Scientist: The target is the saposin B-type domain of human Proactivator polypeptide-like 1.

Target sequence: EGALCQDCVRQVSRLQEAVRSNLTLADLNIQEQCESLGPGLAVLCKNYLFQFFVPADQALRLLPPQELCRKGGFCEELG

Starting minibinder: DKVSELSKKEKDEHVKELNKPQKETTSPTLLIEIIFLKVIFGGYTPKDRKLLKELAEKYKGNGIKANLIVFTLIAIALSD

Computed backbone of the complex, before any changes:
């Protein structure tokens, strides 16, 4: 496993633990970061980030961090 | 509007709109947000993947950027 894979698993695990301990994804303040795209694209960014909170929360609760990092392309499949 | 309600033409137009700010910006937060949107609209490329991995390594200790990167990789994981 490469360092990128190990770092991915660590970061995903931290977010999974936070979600399981009542953090909501809206509390991460990521929508505010969309403002740097300018007025038109910021609205798209905020809208689609907000829509993604539900499937992201479900994935974080249901899938192990190794699987998310593999599907996301940060880890190779290992036998 | 929901992603499922967008036509392929609308998704492709949004991807095209993202290319200029992606080329022009030096902001890592903006680059991560642009890549996220390209994943959502189906325009995520091998070049975008390389850039995302570079950003992930560089900003692994930054809480906000690290969270945005995790959010983006989940979008990639669910895009199948």

Colleague: Every structure and binding outcome here is computed rather than measured.

Scientist: Binder F36, in helix 2, rests against target Y48, L49 and F52. Would you estimate that F36W strengthens, weakens or preserves binding?

Colleague: Preserves it, by this estimate. Tryptophan trades target Y48 for F53, apparently an even exchange, so the starting design stays.

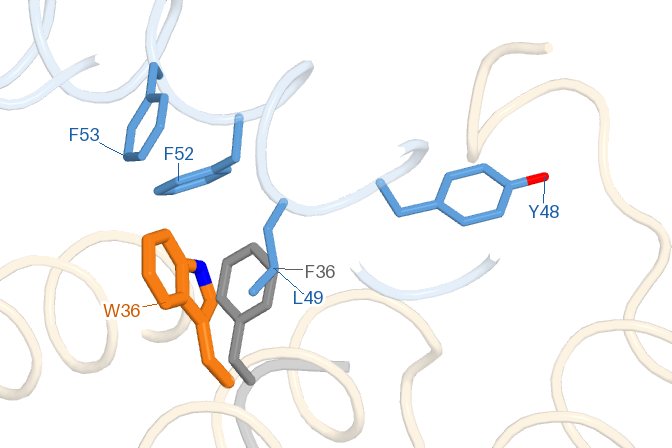
F36W beside target Y48, L49, F52 and F53, with the old side chain gray, the new orange and target residues blue. Here and below, any dashes link polar atoms that lie close in one sampled model; the discussion ignores those that don't recur across predictions.

Scientist: Binder P21 grazes target L41, while I40 meets target Y48 and L68 meets target I30. Does the P21L, I40N, L68M variant show enhanced predicted affinity?

Colleague: No, greatly diminished, with no reliable pose. Polar asparagine may suit the aromatic surface poorly, but any of the three could be responsible.

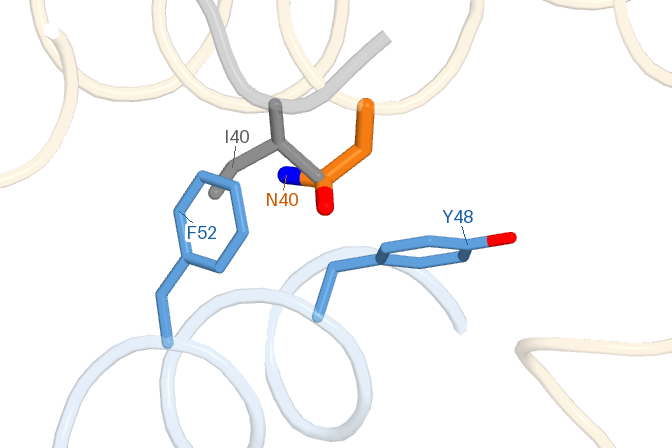
I40N beside target Y48 and F52.

Scientist: In helix 2, binder T29 touches target Q33. Does T29Q hurt binding?

Colleague: No, predicted binding is essentially unchanged. Glutamine only brushes target E32, Q33 and S36, suggesting a peripheral position.

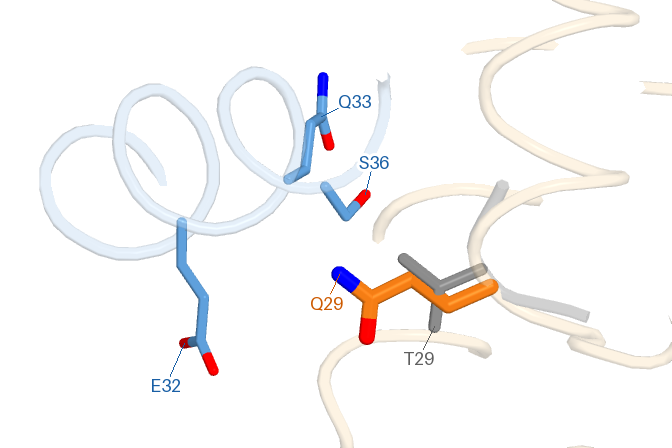
T29Q near target E32, Q33 and S36.

Scientist: Binder V3, L68 and A75 contact target Y48, I30 and F52, respectively. Does binding get worse or better with V3I, L68I and A75Q?

Colleague: Much worse, the prediction says. I3 adds a backbone hydrogen bond to target Q51, I68 shifts to target Q33, and Q75 stays against target F52. A larger, polar residue may fit badly against that ring, though its effect isn't isolated.

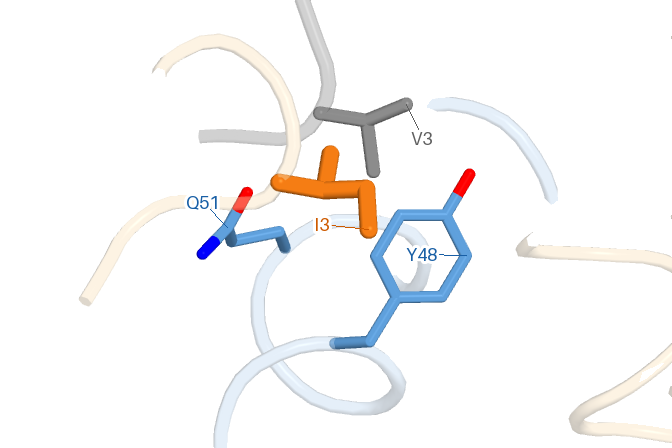
V3I beside target Y48 and Q51.

Scientist: Binder K53 touches target L4 and F74 and hydrogen-bonds to the target's G73 backbone. V70 meets target Q11, V12 and L15, and A77 meets target K71. What is your estimate for K53T, V70L and A77Y?

Colleague: They weaken predicted binding sharply, leaving the pose uncertain. Shortening the lysine or crowding helix 4 with bulkier residues could explain it.

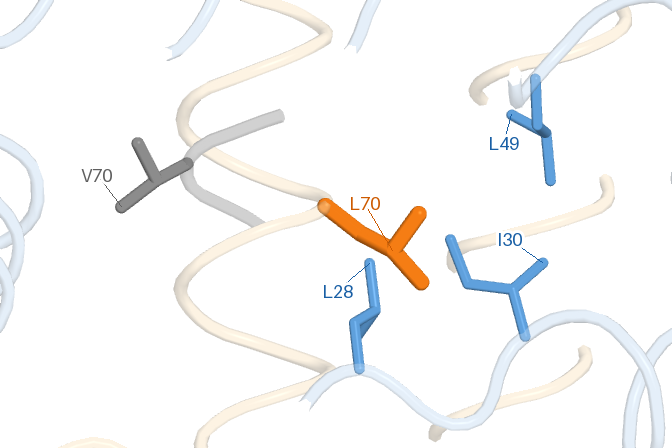
V70L with target L28, I30 and L49, the old binder overlaid on the new pose.

Scientist: In helix 4, binder L73 sits among target C8, V12, L68 and G72. Does L73V enhance affinity over the starting design?

Colleague: Yes, predicted affinity is enhanced, making this the best design so far. Valine touches target C8 and F74, while binder G61 and N67 gain hydrogen bonds to target Q11 and R14. The smaller hydrophobic side chain may let the helix settle closer.

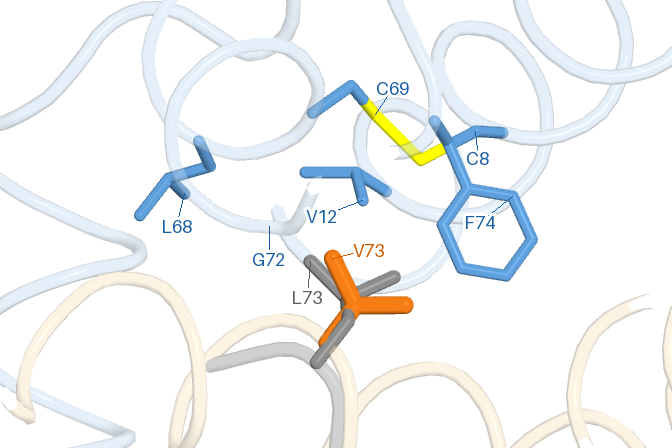
L73V among target C8, V12, L68, G72 and F74.

Scientist: With V73 carried forward, binder A66 skims target Q11 and R14, I74 contacts target F52 and L60, and I76 meets target G72. Do A66Q, I74V and I76H hurt binding?

Colleague: Yes, they hurt predicted binding badly, and no dependable pose emerges. Trimming one isoleucine and making another more polar may undermine helix 4's packing.

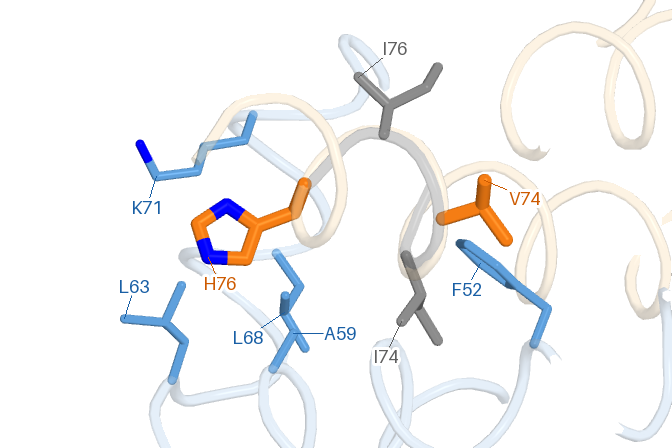
I76H and I74V with target F52, A59, L63, L68 and K71, the old binder overlaid on the new pose.

Scientist: Binder F36 now touches target L49 and F52. Is binding worse or better with F36D plus I74Y and I76D, at those same isoleucines?

Colleague: Far worse, as modelled, and the placement is unclear. Burying charged aspartates is probably costly, and tyrosine may be too large.

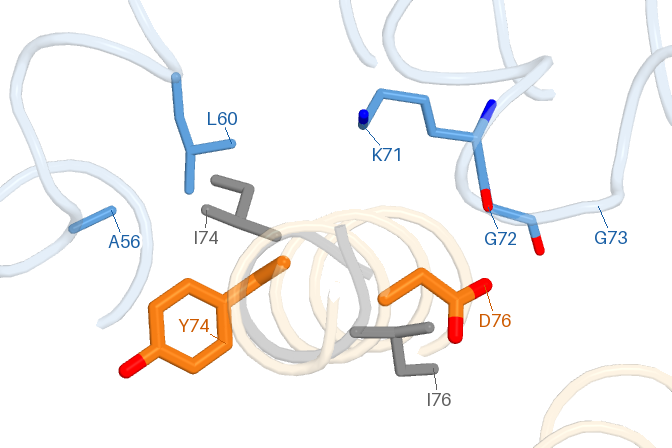
I74Y and I76D with target A56, L60, K71, G72 and G73, the old binder overlaid on the new pose.

Scientist: Binder D1 makes backbone hydrogen bonds to target Y48 and Q51, G63 has no steady partner, and F71 contacts target L15, L25, L28, I30 and F53. Do D1Q, G63Q and F71I strengthen, weaken or preserve binding?

Colleague: Strengthen it, by this estimate, so all three join the best design so far. Q1 keeps those bonds, Q63 hydrogen-bonds to target Q11, and I71 meets target L25 and F52. The added polar contact or the repacking may help, but neither is isolated.

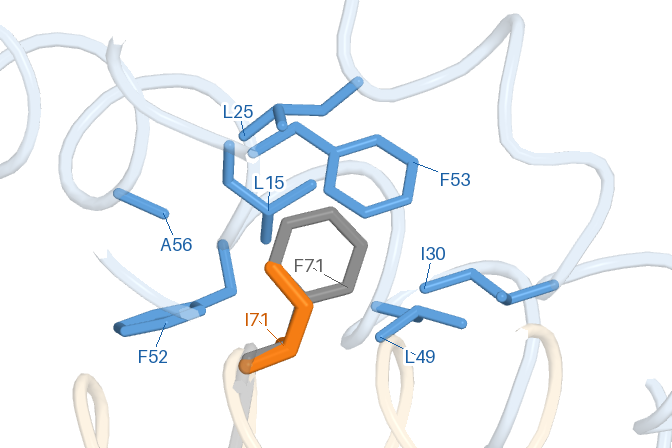
F71I among target L15, L25, I30, F52 and F53.

Scientist: Binder I40 lies against target Y48 and F52. Does I40L enhance affinity over that design?

Colleague: No, predicted affinity is comparable, so I40 stays. Leucine reaches both rings too, probably because its size and chemistry are so similar.

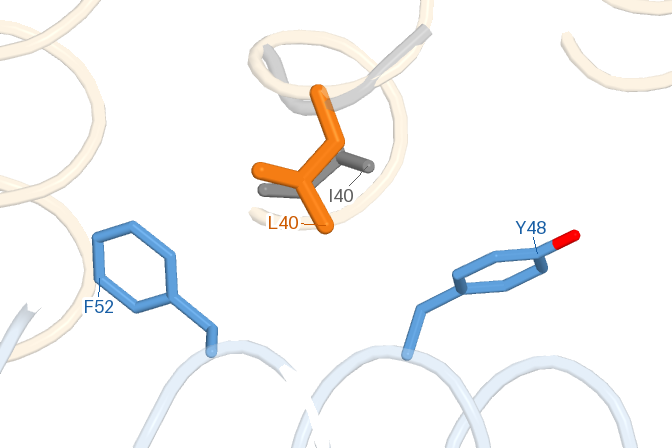
I40L beside target Y48 and F52.

Scientist: Binder E33 touches target Q33 and C45 and hydrogen-bonds to the target's C34 backbone, while terminal D80 lacks a steady contact. Do E33L and D80N, together with I40Q, hurt binding?

Colleague: No, predicted binding hardly moves, and none is kept. L33 retains the packing without the bond, Q40 only grazes target F52, and N80 hydrogen-bonds to the target's K71 backbone. Gains and losses may cancel.

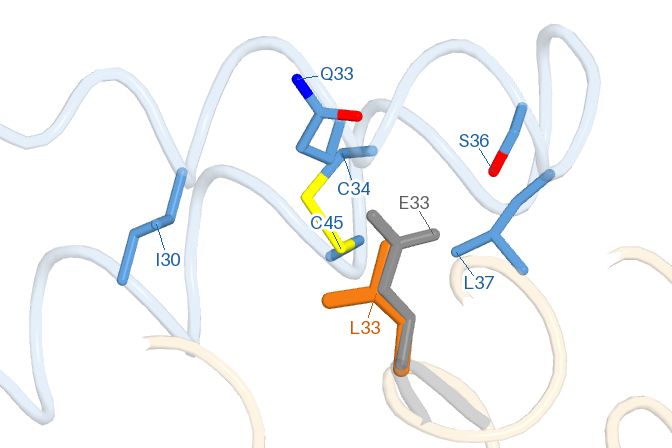
E33L near target Q33, C34 and C45.

Scientist: Binder L6 touches target Y48, L18 touches target L41, and F41 covers target L44 and Y48. Is binding worse or better with L6V, L18V and F41V?

Colleague: Much worse in the prediction, without a trustworthy pose. The valines may be too short to cover this hydrophobic patch.

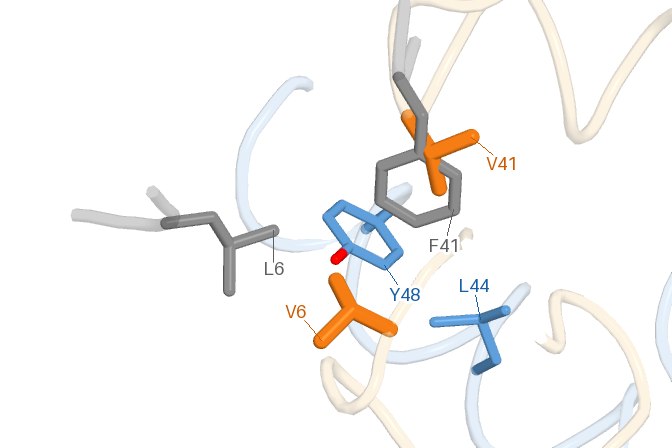
F41V and L6V beside target L44 and Y48.

Scientist: Binder V3 contacts target Y48 and Q51, Q63 hydrogen-bonds to target Q11, and A77 touches target L68 and K71. What is your estimate for V3I, Q63P and A77S?

Colleague: They preserve predicted binding and aren't carried forward. I3 keeps valine's contacts. P63 loses its bond, but S77 adds hydrogen bonds to the target backbone at L68 and G72, perhaps compensating.

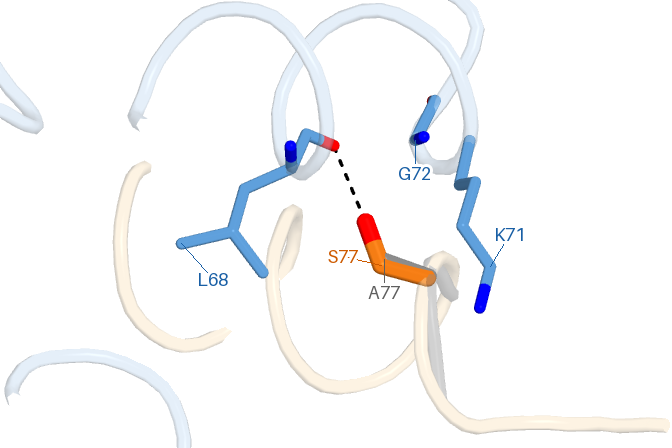
A77S beside target L68, K71 and G72.

Scientist: Binder E33 still bonds to target C34, F36 contacts target Y48, L49 and F52, and A66 meets target Q11. Do E33G, F36W and A66T enhance affinity?

Colleague: No, predicted affinity is slightly diminished. G33 scarcely reaches target Q33, W36 adds target C45, and T66 keeps target Q11. Since F36W alone is neutral in the starting design, glycine's lost contacts and poor helix propensity are plausible causes.

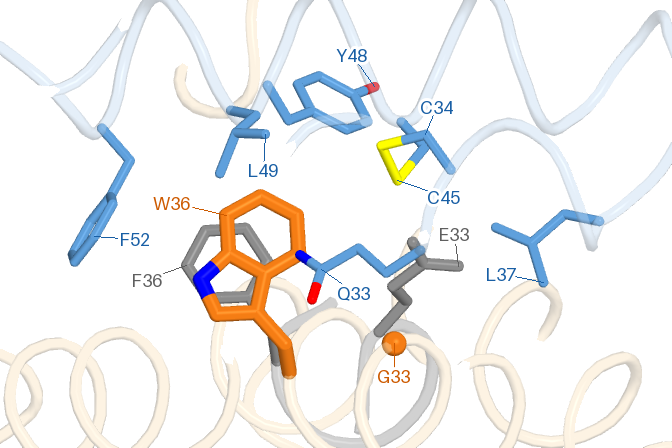
F36W and E33G near target Q33, C45, Y48, L49 and F52.

Scientist: In the opening loop, binder V3 leans on target Y48 and makes a backbone hydrogen bond to target Q51. Does V3Y hurt binding?

Colleague: No, computed binding is about the same, and valine stays. Tyrosine still meets target Y48, while binder K2 takes over bonding to target Q51, suggesting an adaptable loop.

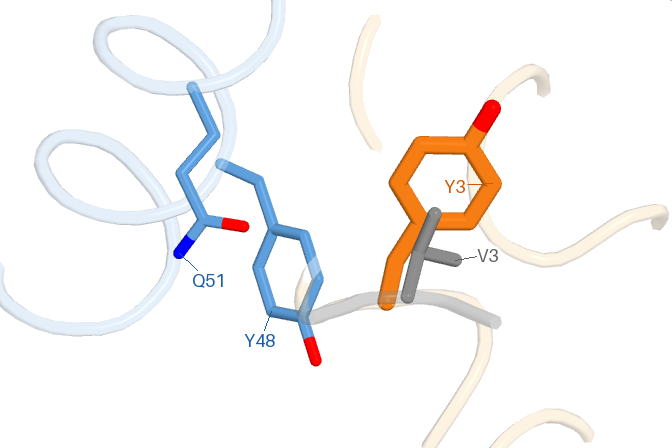
V3Y beside target Y48 and Q51.

Scientist: Binder H14 touches target L44, L30 touches target S36 and L37, and E33 contacts target Q33, C34 and C45. Is binding worse or better with H14P, L30A and E33L?

Colleague: Worse, by prediction. P14 only brushes target L41 and L44, A30 makes a backbone hydrogen bond to target S36, and L33 loses its bond but adds target L37. Proline may distort helix 1, though the mutations aren't separated.

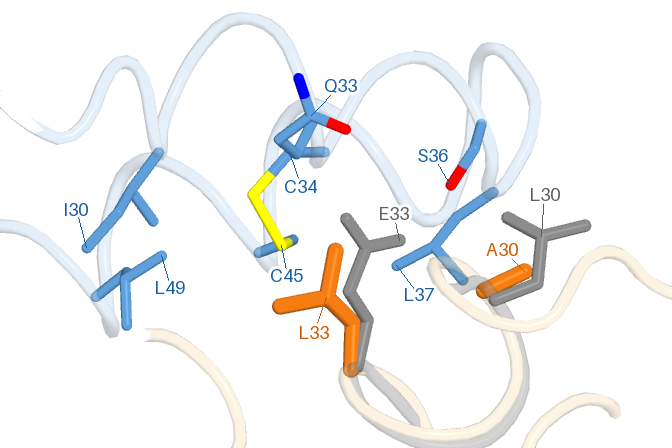
E33L and L30A near target Q33, C34, S36, L37 and C45.

Scientist: Binder E57, in helix 3, sits near the like-charged target D7. L30 meets target S36 and L37, and I40 meets target Y48 and F52. Do L30A, I40Q and E57R strengthen, weaken or preserve binding?

Colleague: Strengthen it, by this estimate, and all three are kept. A30 and Q40 make only glancing contact, R57 lies against target L4, and binder E33 gains a hydrogen bond to target S36. Relief of charge repulsion is a plausible reason, but E57R never appears alone.

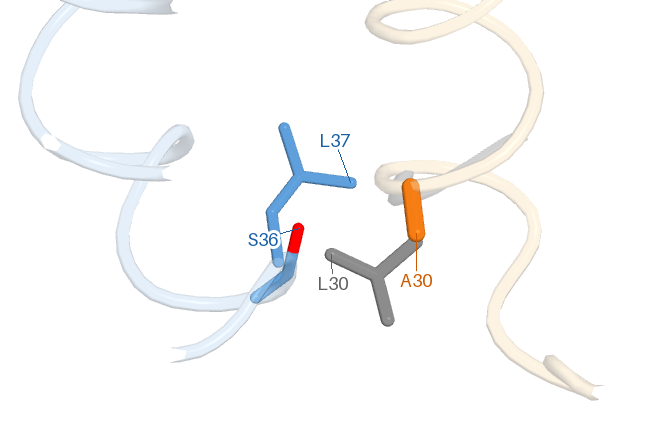
L30A beside target S36 and L37.

Scientist: Which variant is best overall?

Colleague: That one, predicted to bind far better than the start. It carries D1Q, L30A, I40Q, E57R, G63Q, F71I and L73V.

Final sequence: QKVSELSKKEKDEHVKELNKPQKETTSPTALIEIIFLKVQFGGYTPKDRKLLKELARKYKGNQIKANLIVITVIAIALSD

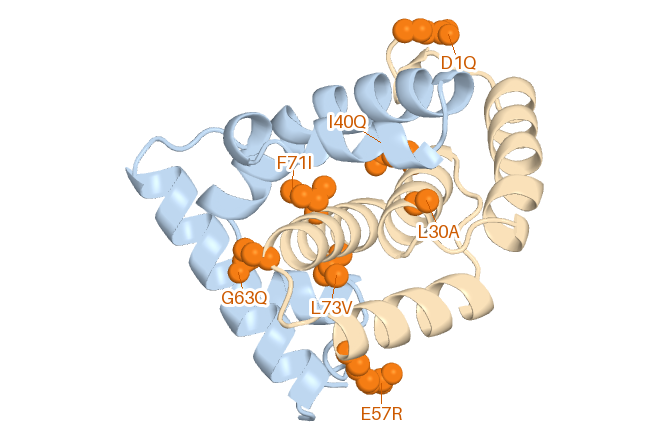
The final complex, with the target pale blue, the binder pale orange and side chains that differ from the start as orange spheres.

Scientist: What does this target want from a binder?

Colleague: The predictions favor a compact hydrophobic face on helix 4: binder V70, I71, V73, I74 and L78 against target V12, L25, I30, F52 and F74, with small residues at binder positions 75 and 77. On helix 2, they favor large hydrophobic residues, with binder F36, L37 and F41 covering target L44, Y48 and L49.

Around this core, the favored design pairs binder K60 with target D7 and binder Q63 with target Q11 and R14, and drops the negative charge at binder position 57. Binder positions 3, 29 and 40 tolerate some variety.

Judging only from combined mutations, the predictions disfavor aspartates on the hydrophobic face, extra bulk along helix 4, shortened side chains over target L44 and Y48, and proline at binder position 14.